# Side-chain choices in a minibinder against a DUF1499 protein

The target was a DUF1499 domain-containing protein from Verrucomicrobiota.

Target sequence: MSQTLEPCPNSPNCVSSQSRDPSHQIQPVRFSIASEKAWNTWKELIQAQRNLVTFDADRFHLKATFATPIFRFKDQVTCLLDQESRIIHVRSASNLGYWDLGVNRRRIEHLRSAFDQEIKIQHAH

The binder was a helical miniprotein of 78 residues.

Starting sequence: GSAKEIFINLVKLLIEFVKKGGKASKKDIKNYEKKYDKLLEEIEEVKKEDPKIGEILQFVADFLLDLVRLLFFLLSLQ

Structure prediction before any mutation:
């Protein structure tokens, strides 16, 4: 494996599309369109999210940090674009604490659903 | 679900969580996540009918989650 996301720790506040542990596992973002267009769409969807604090991305890597509104607990999203497989691998994890009430899983599932819908609209030509 | 019912159920969920605190099992946590997810779905329906009320309920739900994360963080220091 030439590019991998950091493994999830042994706490329930982390999900990754590269994890083999079902308790951490989520689906990656799969696409059939051009990788550049898919990656740009994914970046735009993340940048539009509420509570985003930092965002940094290049051609193949993305790192975004979200903070809770009152106590400012941080969650970090990291993504890797695999152009050959046409997959965006994703990880969402809390920086502190132990329980996240499913927020990391919910965030990625929401974003993936929004991505799938946006790609449909863009190709309804 | 009316907005009043959703608010009451969010408060009830927080109270259940506080009562369990550090005694919450994996089963309890899973149950809390299910209840929270259902309330979020109800809030989305409210947003369709009254966006202002729906956004207020969303903030309450976000605050509840923030409190839960704080509680578990504090418990983890022991």

The target site centered on two stretches. One ran from T68 to D75 and included the hydrophobic loop residues I70 and F71. The other ran from S94 through a loop bearing W99 and L101 into a helix carrying V103, R106 and R107.

All structures and binding effects here are model predictions, and experiments might show otherwise. Each variant was made from the best design so far and compared with it.

## The binder's periphery

L74I, in binder helix 3, was predicted to be neutral and was not kept. Neither leucine nor isoleucine made lasting contact with the target.

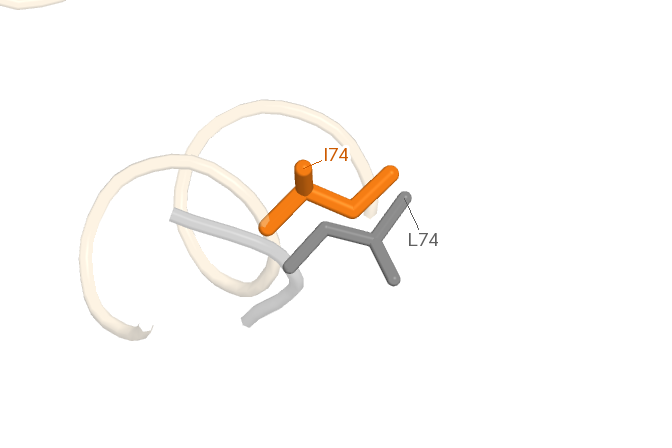
L74I, with no target residue near enough to draw; close-ups show old side chains in gray, new ones in orange and target residues in blue. Here and below, any dashes link polar atoms that lie close in one sampled model; the text counts only contacts that most of the models share.

K23G, in a binder loop, also left the ranking essentially unchanged and was set aside. Neither residue engaged the target steadily, although binder F17 and Y32 now rested against target W99.

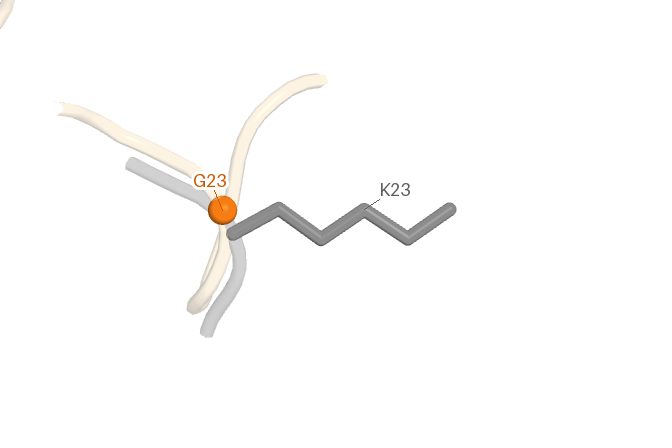
K23G, with no target residue near enough to draw.

## Helix 3 and the target's T68–D75 stretch

L67R ranked about the same, so leucine stayed. Both side chains lay against target F71, suggesting that arginine's hydrocarbon stem could substitute for leucine here.

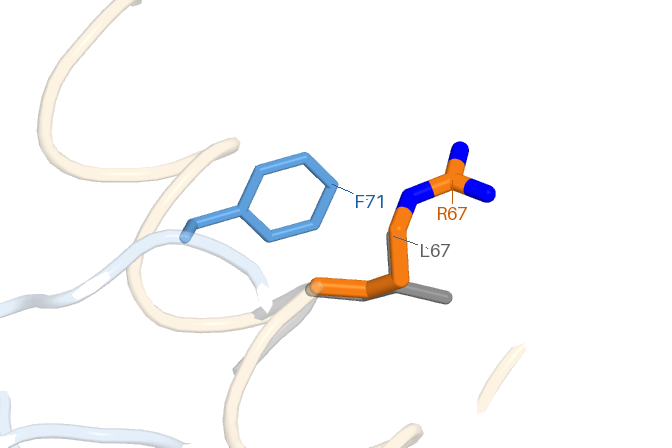
L67R beside target F71.

Q58Y+D66W was predicted to be strongly deleterious and was rejected. Binder Q58 had only grazed target R50, whereas D66 had hydrogen-bonded to target T68 and the backbone of I70 and F71. The variant could not be placed reliably on the target. Replacing a small hydrogen-bond acceptor with a bulky ring was a plausible cause, but the two mutations were not separated.

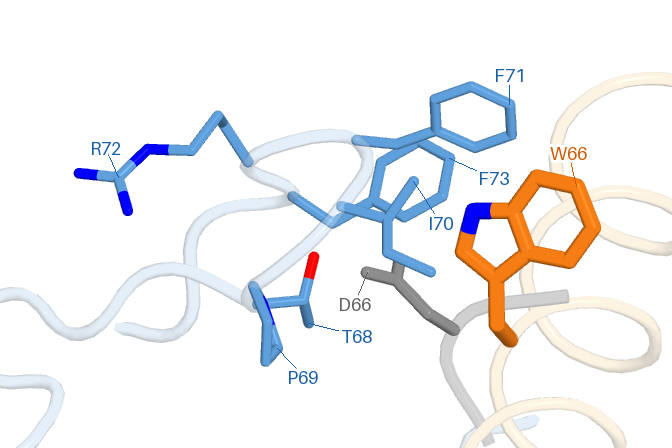
D66W with target T68, P69, I70, F71, R72 and F73.

F73W made no appreciable difference in silico and was not retained. Binder F73 had touched target F73 and L96; the larger tryptophan also reached target G97, with no evident benefit.

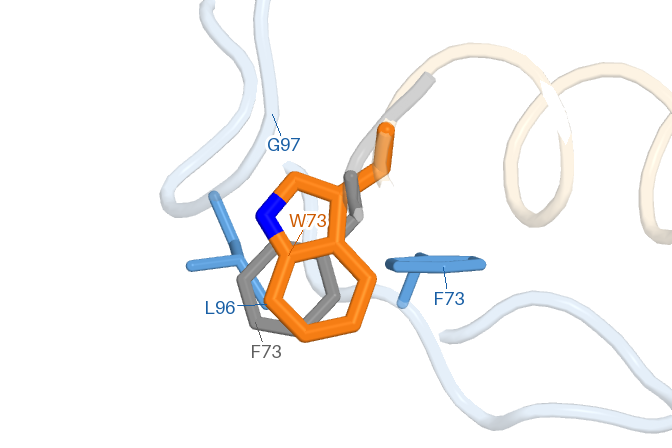
Binder F73W with target F73, L96 and G97.

R69A ranked worse and was discarded. Binder R69 had formed a salt bridge with target D75 and a hydrogen bond to S94 while lying against T68 and F73. Alanine kept only the contact with target F73. The lost polar interactions probably mattered, and new contacts from binder F17, Y32 and E33 to target W99 did not compensate.

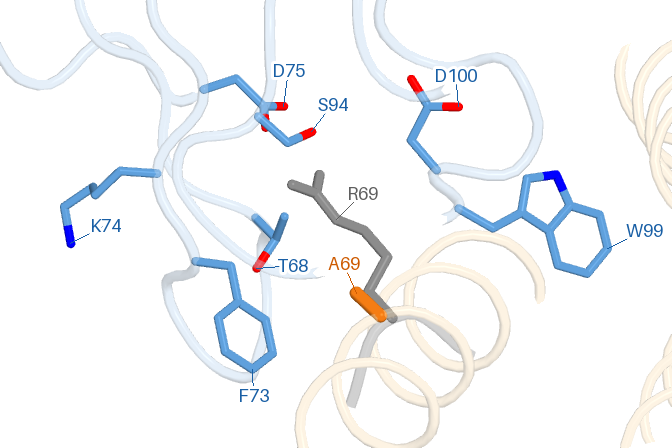
R69A with target residues including T68, F73, D75 and S94.

R69K was predicted to be neutral, and arginine remained. Lysine gave up target T68 and S94 and touched D100, but preserved the F73 contact and the D75 salt bridge. Together with the alanine result, this suggested that a long, positive side chain mattered more than the bond to S94.

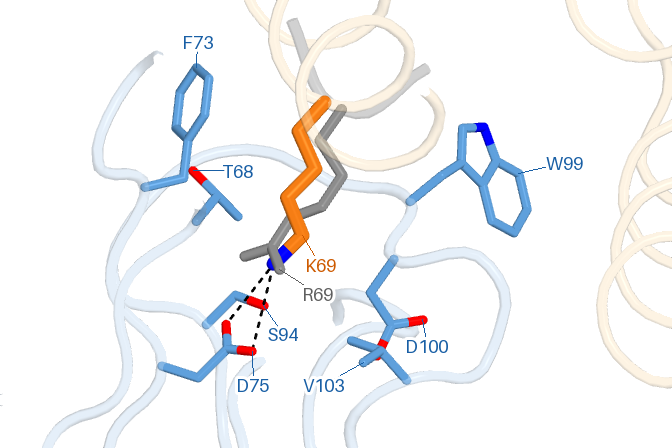
R69K with target residues including F73, D75, S94 and D100.

## Helices 2 and 3 across both target loops

I29R+D66E outperformed the starting design in silico and became the best design so far. In helix 2, R29 kept isoleucine's contact with target W99 and added P12. E66 made the same hydrogen bonds as aspartate, perhaps with better geometry given its extra methylene. Elsewhere, binder F17 gained target W99 and L101, binder Y32 gained W99, and binder V68 lost L101. Neither mutation could be credited alone.

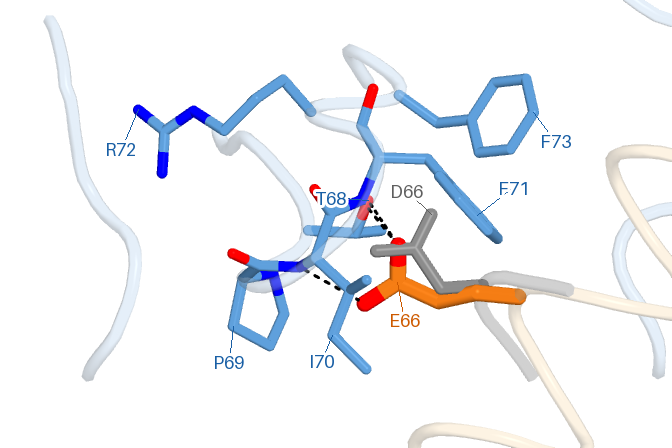
D66E with target residues including T68, I70 and F71.

L65K+E66D ranked far worse and was dropped. Lysine touched target L101 and V103, as leucine had, and aspartate retained glutamate's hydrogen bonds, though binder L67 lost target F71. These contacts hardly explained so large a decline. A positive charge beside hydrophobic residues and an arginine-bearing target helix may have been costly, as may the shorter side chain at binder position 66.

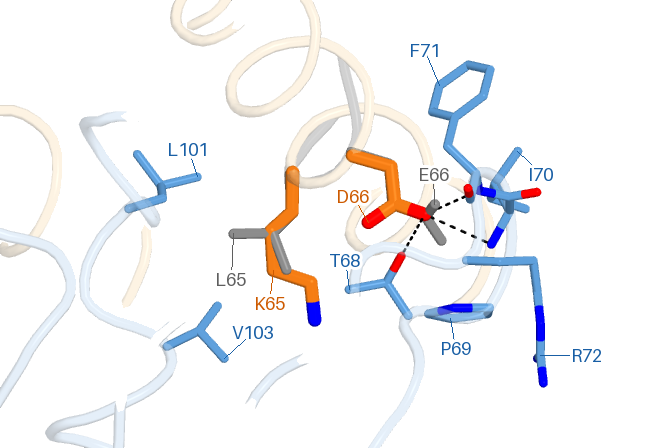
L65K+E66D with target residues including T68, I70, F71, L101 and V103.

R29Y+L40Q was predicted to diminish binding and was not carried forward. Tyrosine stayed against target W99 but exchanged P12 for Y98. Farther along helix 2, glutamine lost leucine's contact with target R106. An arginine's stem offers a nonpolar surface that may suit leucine better, although either mutation could have been responsible.

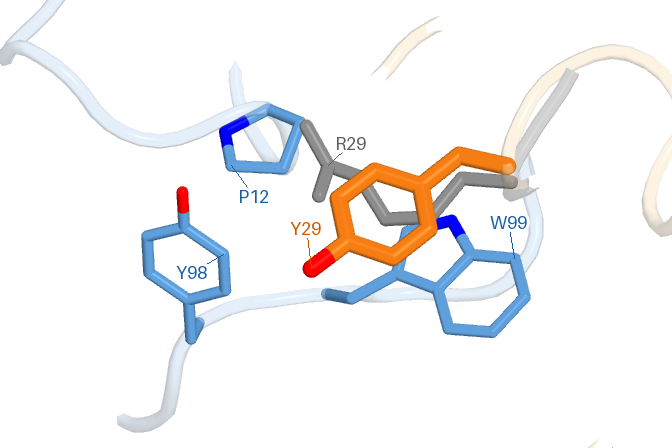
R29Y with target P12, Y98 and W99.

E33W+L70R underperformed by a wide margin in silico and was rejected. Binder E33 had hydrogen-bonded to target W99 and the G102 backbone. Tryptophan instead bonded to the target's L101 backbone and spread toward V103 and R106, while binder F17 and Y32 lost W99. R70 kept leucine's contacts with target F71 and F73 but brought a charge to that aromatic patch. Either disturbance could have contributed.

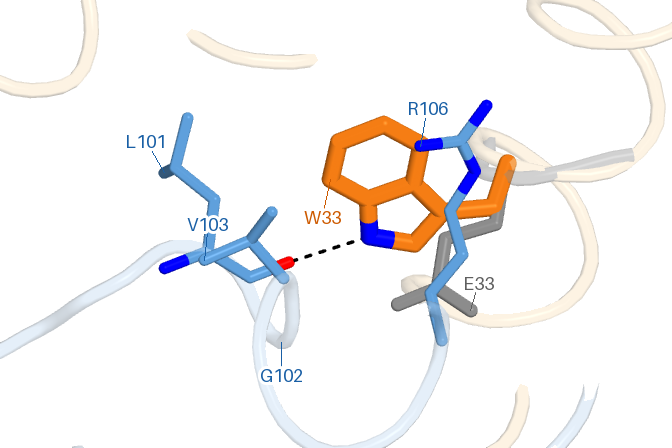
E33W with target L101, G102, V103 and R106, the old binder superimposed on the new pose.

## The middle of helix 3

E66Q ranked level with the best design so far, which kept its glutamate. Glutamine reproduced the hydrogen bonds to target T68 and the I70 and F71 backbone. Both an amide and a carboxylate can accept hydrogen bonds, so this ability appeared more important than negative charge.

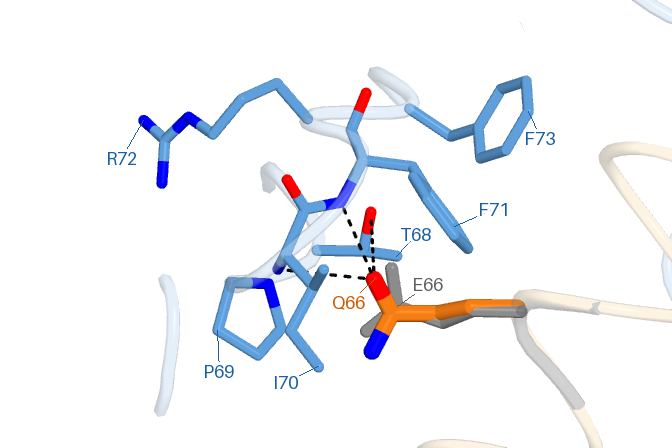
E66Q with target residues including T68, I70 and F71.

L65E was predicted to boost binding and was adopted. Leucine had touched target L101 and V103, whereas glutamate touched only V103. Binder D62 gained target P69 and binder F72 gained Y98, while binder F17 lost L101 and binder L67 lost F71. Binder R69 now lay close to target R107. A negative charge may have suited this positive neighborhood, which would also fit the poor showing of the variant containing L65K. However, E65 formed no salt bridge with the target, so this remained an inference.

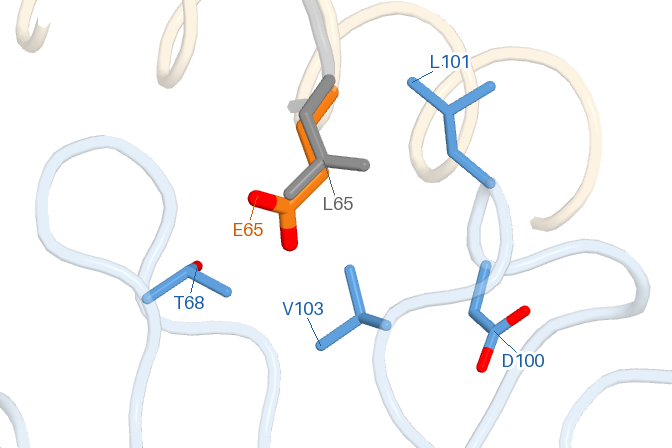
L65E with target T68, D100, L101 and V103.

E66W+L70F ranked much worse and was discarded. Tryptophan still touched target I70 and F71 but made none of glutamate's hydrogen bonds, and binder D62 and F63 lost target P69 and I70, respectively. F70 contacted target F73 just as leucine had. The contacts thus pointed toward binder position 66, without excluding a cost from L70F.

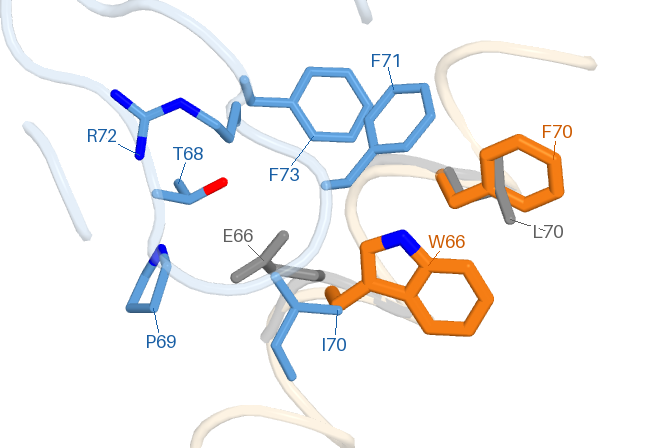
E66W+L70F with target residues including T68, I70, F71 and F73.

## Helices 1 and 2 around target W99

F17I, in helix 1, was predicted to be beneficial and joined the best design so far. Both side chains rested against target W99. The new contacts arose in helix 3, where E66 reached target F73 and L67 regained target F71. The smaller residue may have let the helices settle more closely onto the site.

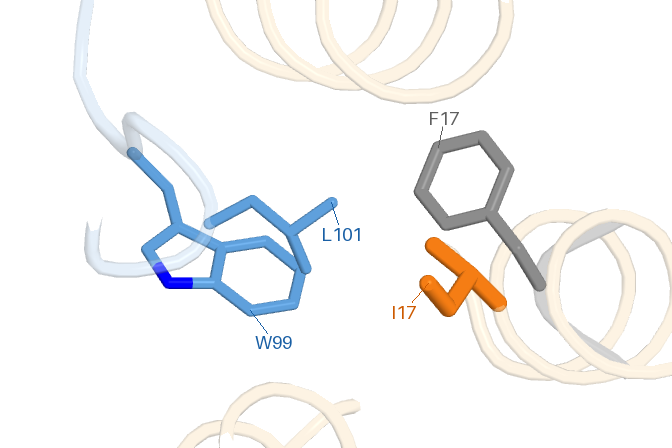
F17I with target W99 and L101.

R29Q+E33D was predicted to diminish binding sharply and was not kept. Glutamine retained target W99 and added P12. Aspartate, however, lost glutamate's hydrogen bonds to target W99 and the G102 backbone and only skimmed the surface. Binder D37 and L40 also parted from target R106. Insufficient reach at binder position 33 was a likely explanation, though E33D was not tested alone.

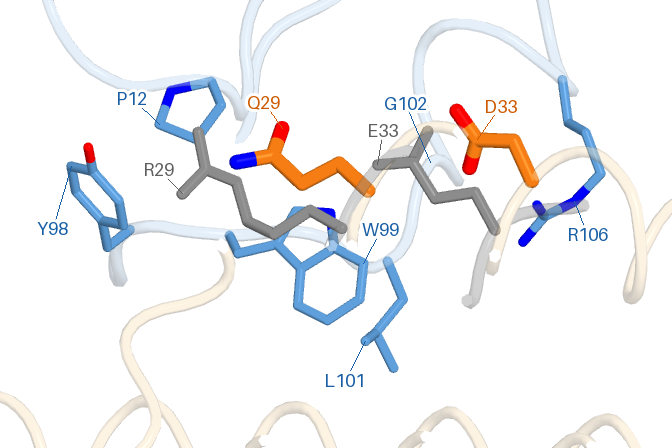
R29Q+E33D with target residues including P12, W99, G102 and R106.

K26N had little effect on the ranking, and lysine stayed. This helix 2 residue had merely brushed target S23, and asparagine made no persistent contact, so there was apparently little to lose.

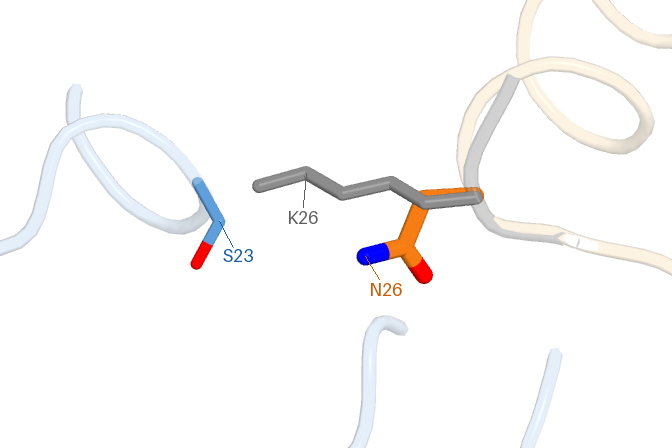
K26N near target S23.

## Helix 2 and the target's I70–F71 loop

R29M+E66L underperformed in silico and was set aside. Methionine kept target W99 and added Y98. Leucine, whose side chain cannot hydrogen-bond, retained only target F71 among glutamate's partners. Binder F59, D62 and F63 also lost their contacts with that target loop, suggesting that E66 had helped hold its neighbors in place, although R29M may have shared the blame.

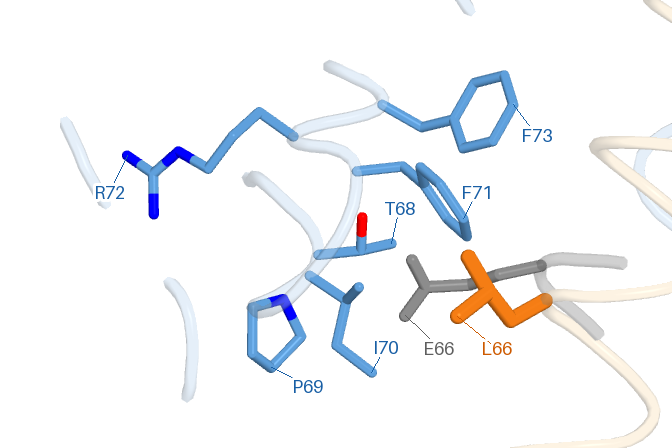
E66L with target residues including T68, I70 and F71.

L40H+E66K was predicted to be highly deleterious and was rejected. Histidine preserved leucine's contact with target R106. Lysine touched target T68 and F71 without glutamate's hydrogen bonds, and binder E33 lost its bond to the target's G102 backbone. Lysine's side chain donates hydrogen bonds, so it probably suited this loop poorly, but its effect was not separated from that of L40H.

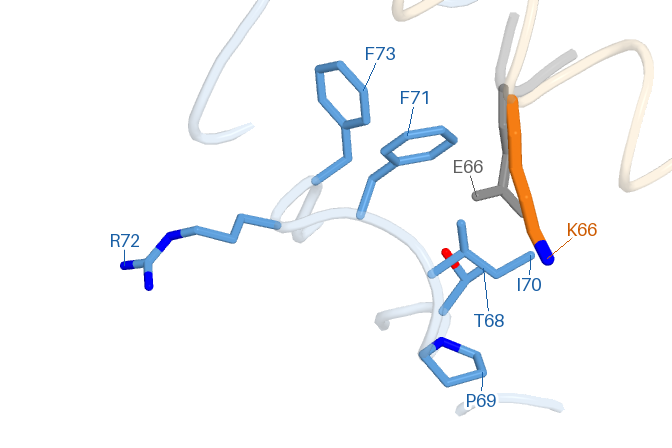
E66K with target residues including T68, I70 and F71.

## The whole interface

The best design overall carried F17I+I29R+L65E+D66E. It ranked far better than the start, and its interface was predicted with confidence.

Final sequence: GSAKEIFINLVKLLIEIVKKGGKASKKDRKNYEKKYDKLLEEIEEVKKEDPKIGEILQFVADFLEELVRLLFFLLSLQ

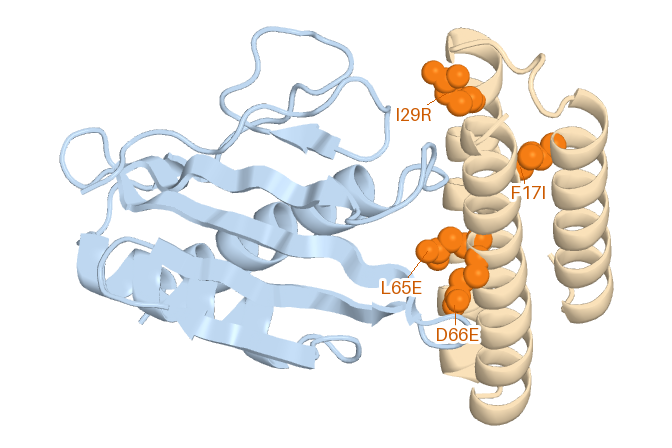
The final complex, with the target pale blue, the binder pale orange and side chains that differ from the start as orange spheres.

The predictions favored polar side chains of suitable reach, surrounded by hydrophobic contacts. Binder position 66 called for a hydrogen-bond acceptor, glutamate or glutamine, facing target T68 and the I70–F71 backbone. Binder position 69 called for arginine or lysine to pair with target D75, and position 65 preferred glutamate to leucine beside target V103. Glutamate at binder position 33 reached target W99 and the G102 backbone.

Against target W99, isoleucine was favored over phenylalanine at binder position 17, with binder R29, Y32, V68 and F72 completing the packing. Binder D37 and L40 met target R106 with a negative charge and a nonpolar surface. The substitutions tried at binder positions 23, 26, 67, 73 and 74 made little predicted difference.

The predictions argued directly against alanine at binder position 69. With less certainty, because the mutations came in pairs, they also disfavored tryptophan, leucine or lysine at 66, aspartate or tryptophan at 33, lysine at 65, and the tested replacements for leucine at 40 and 70.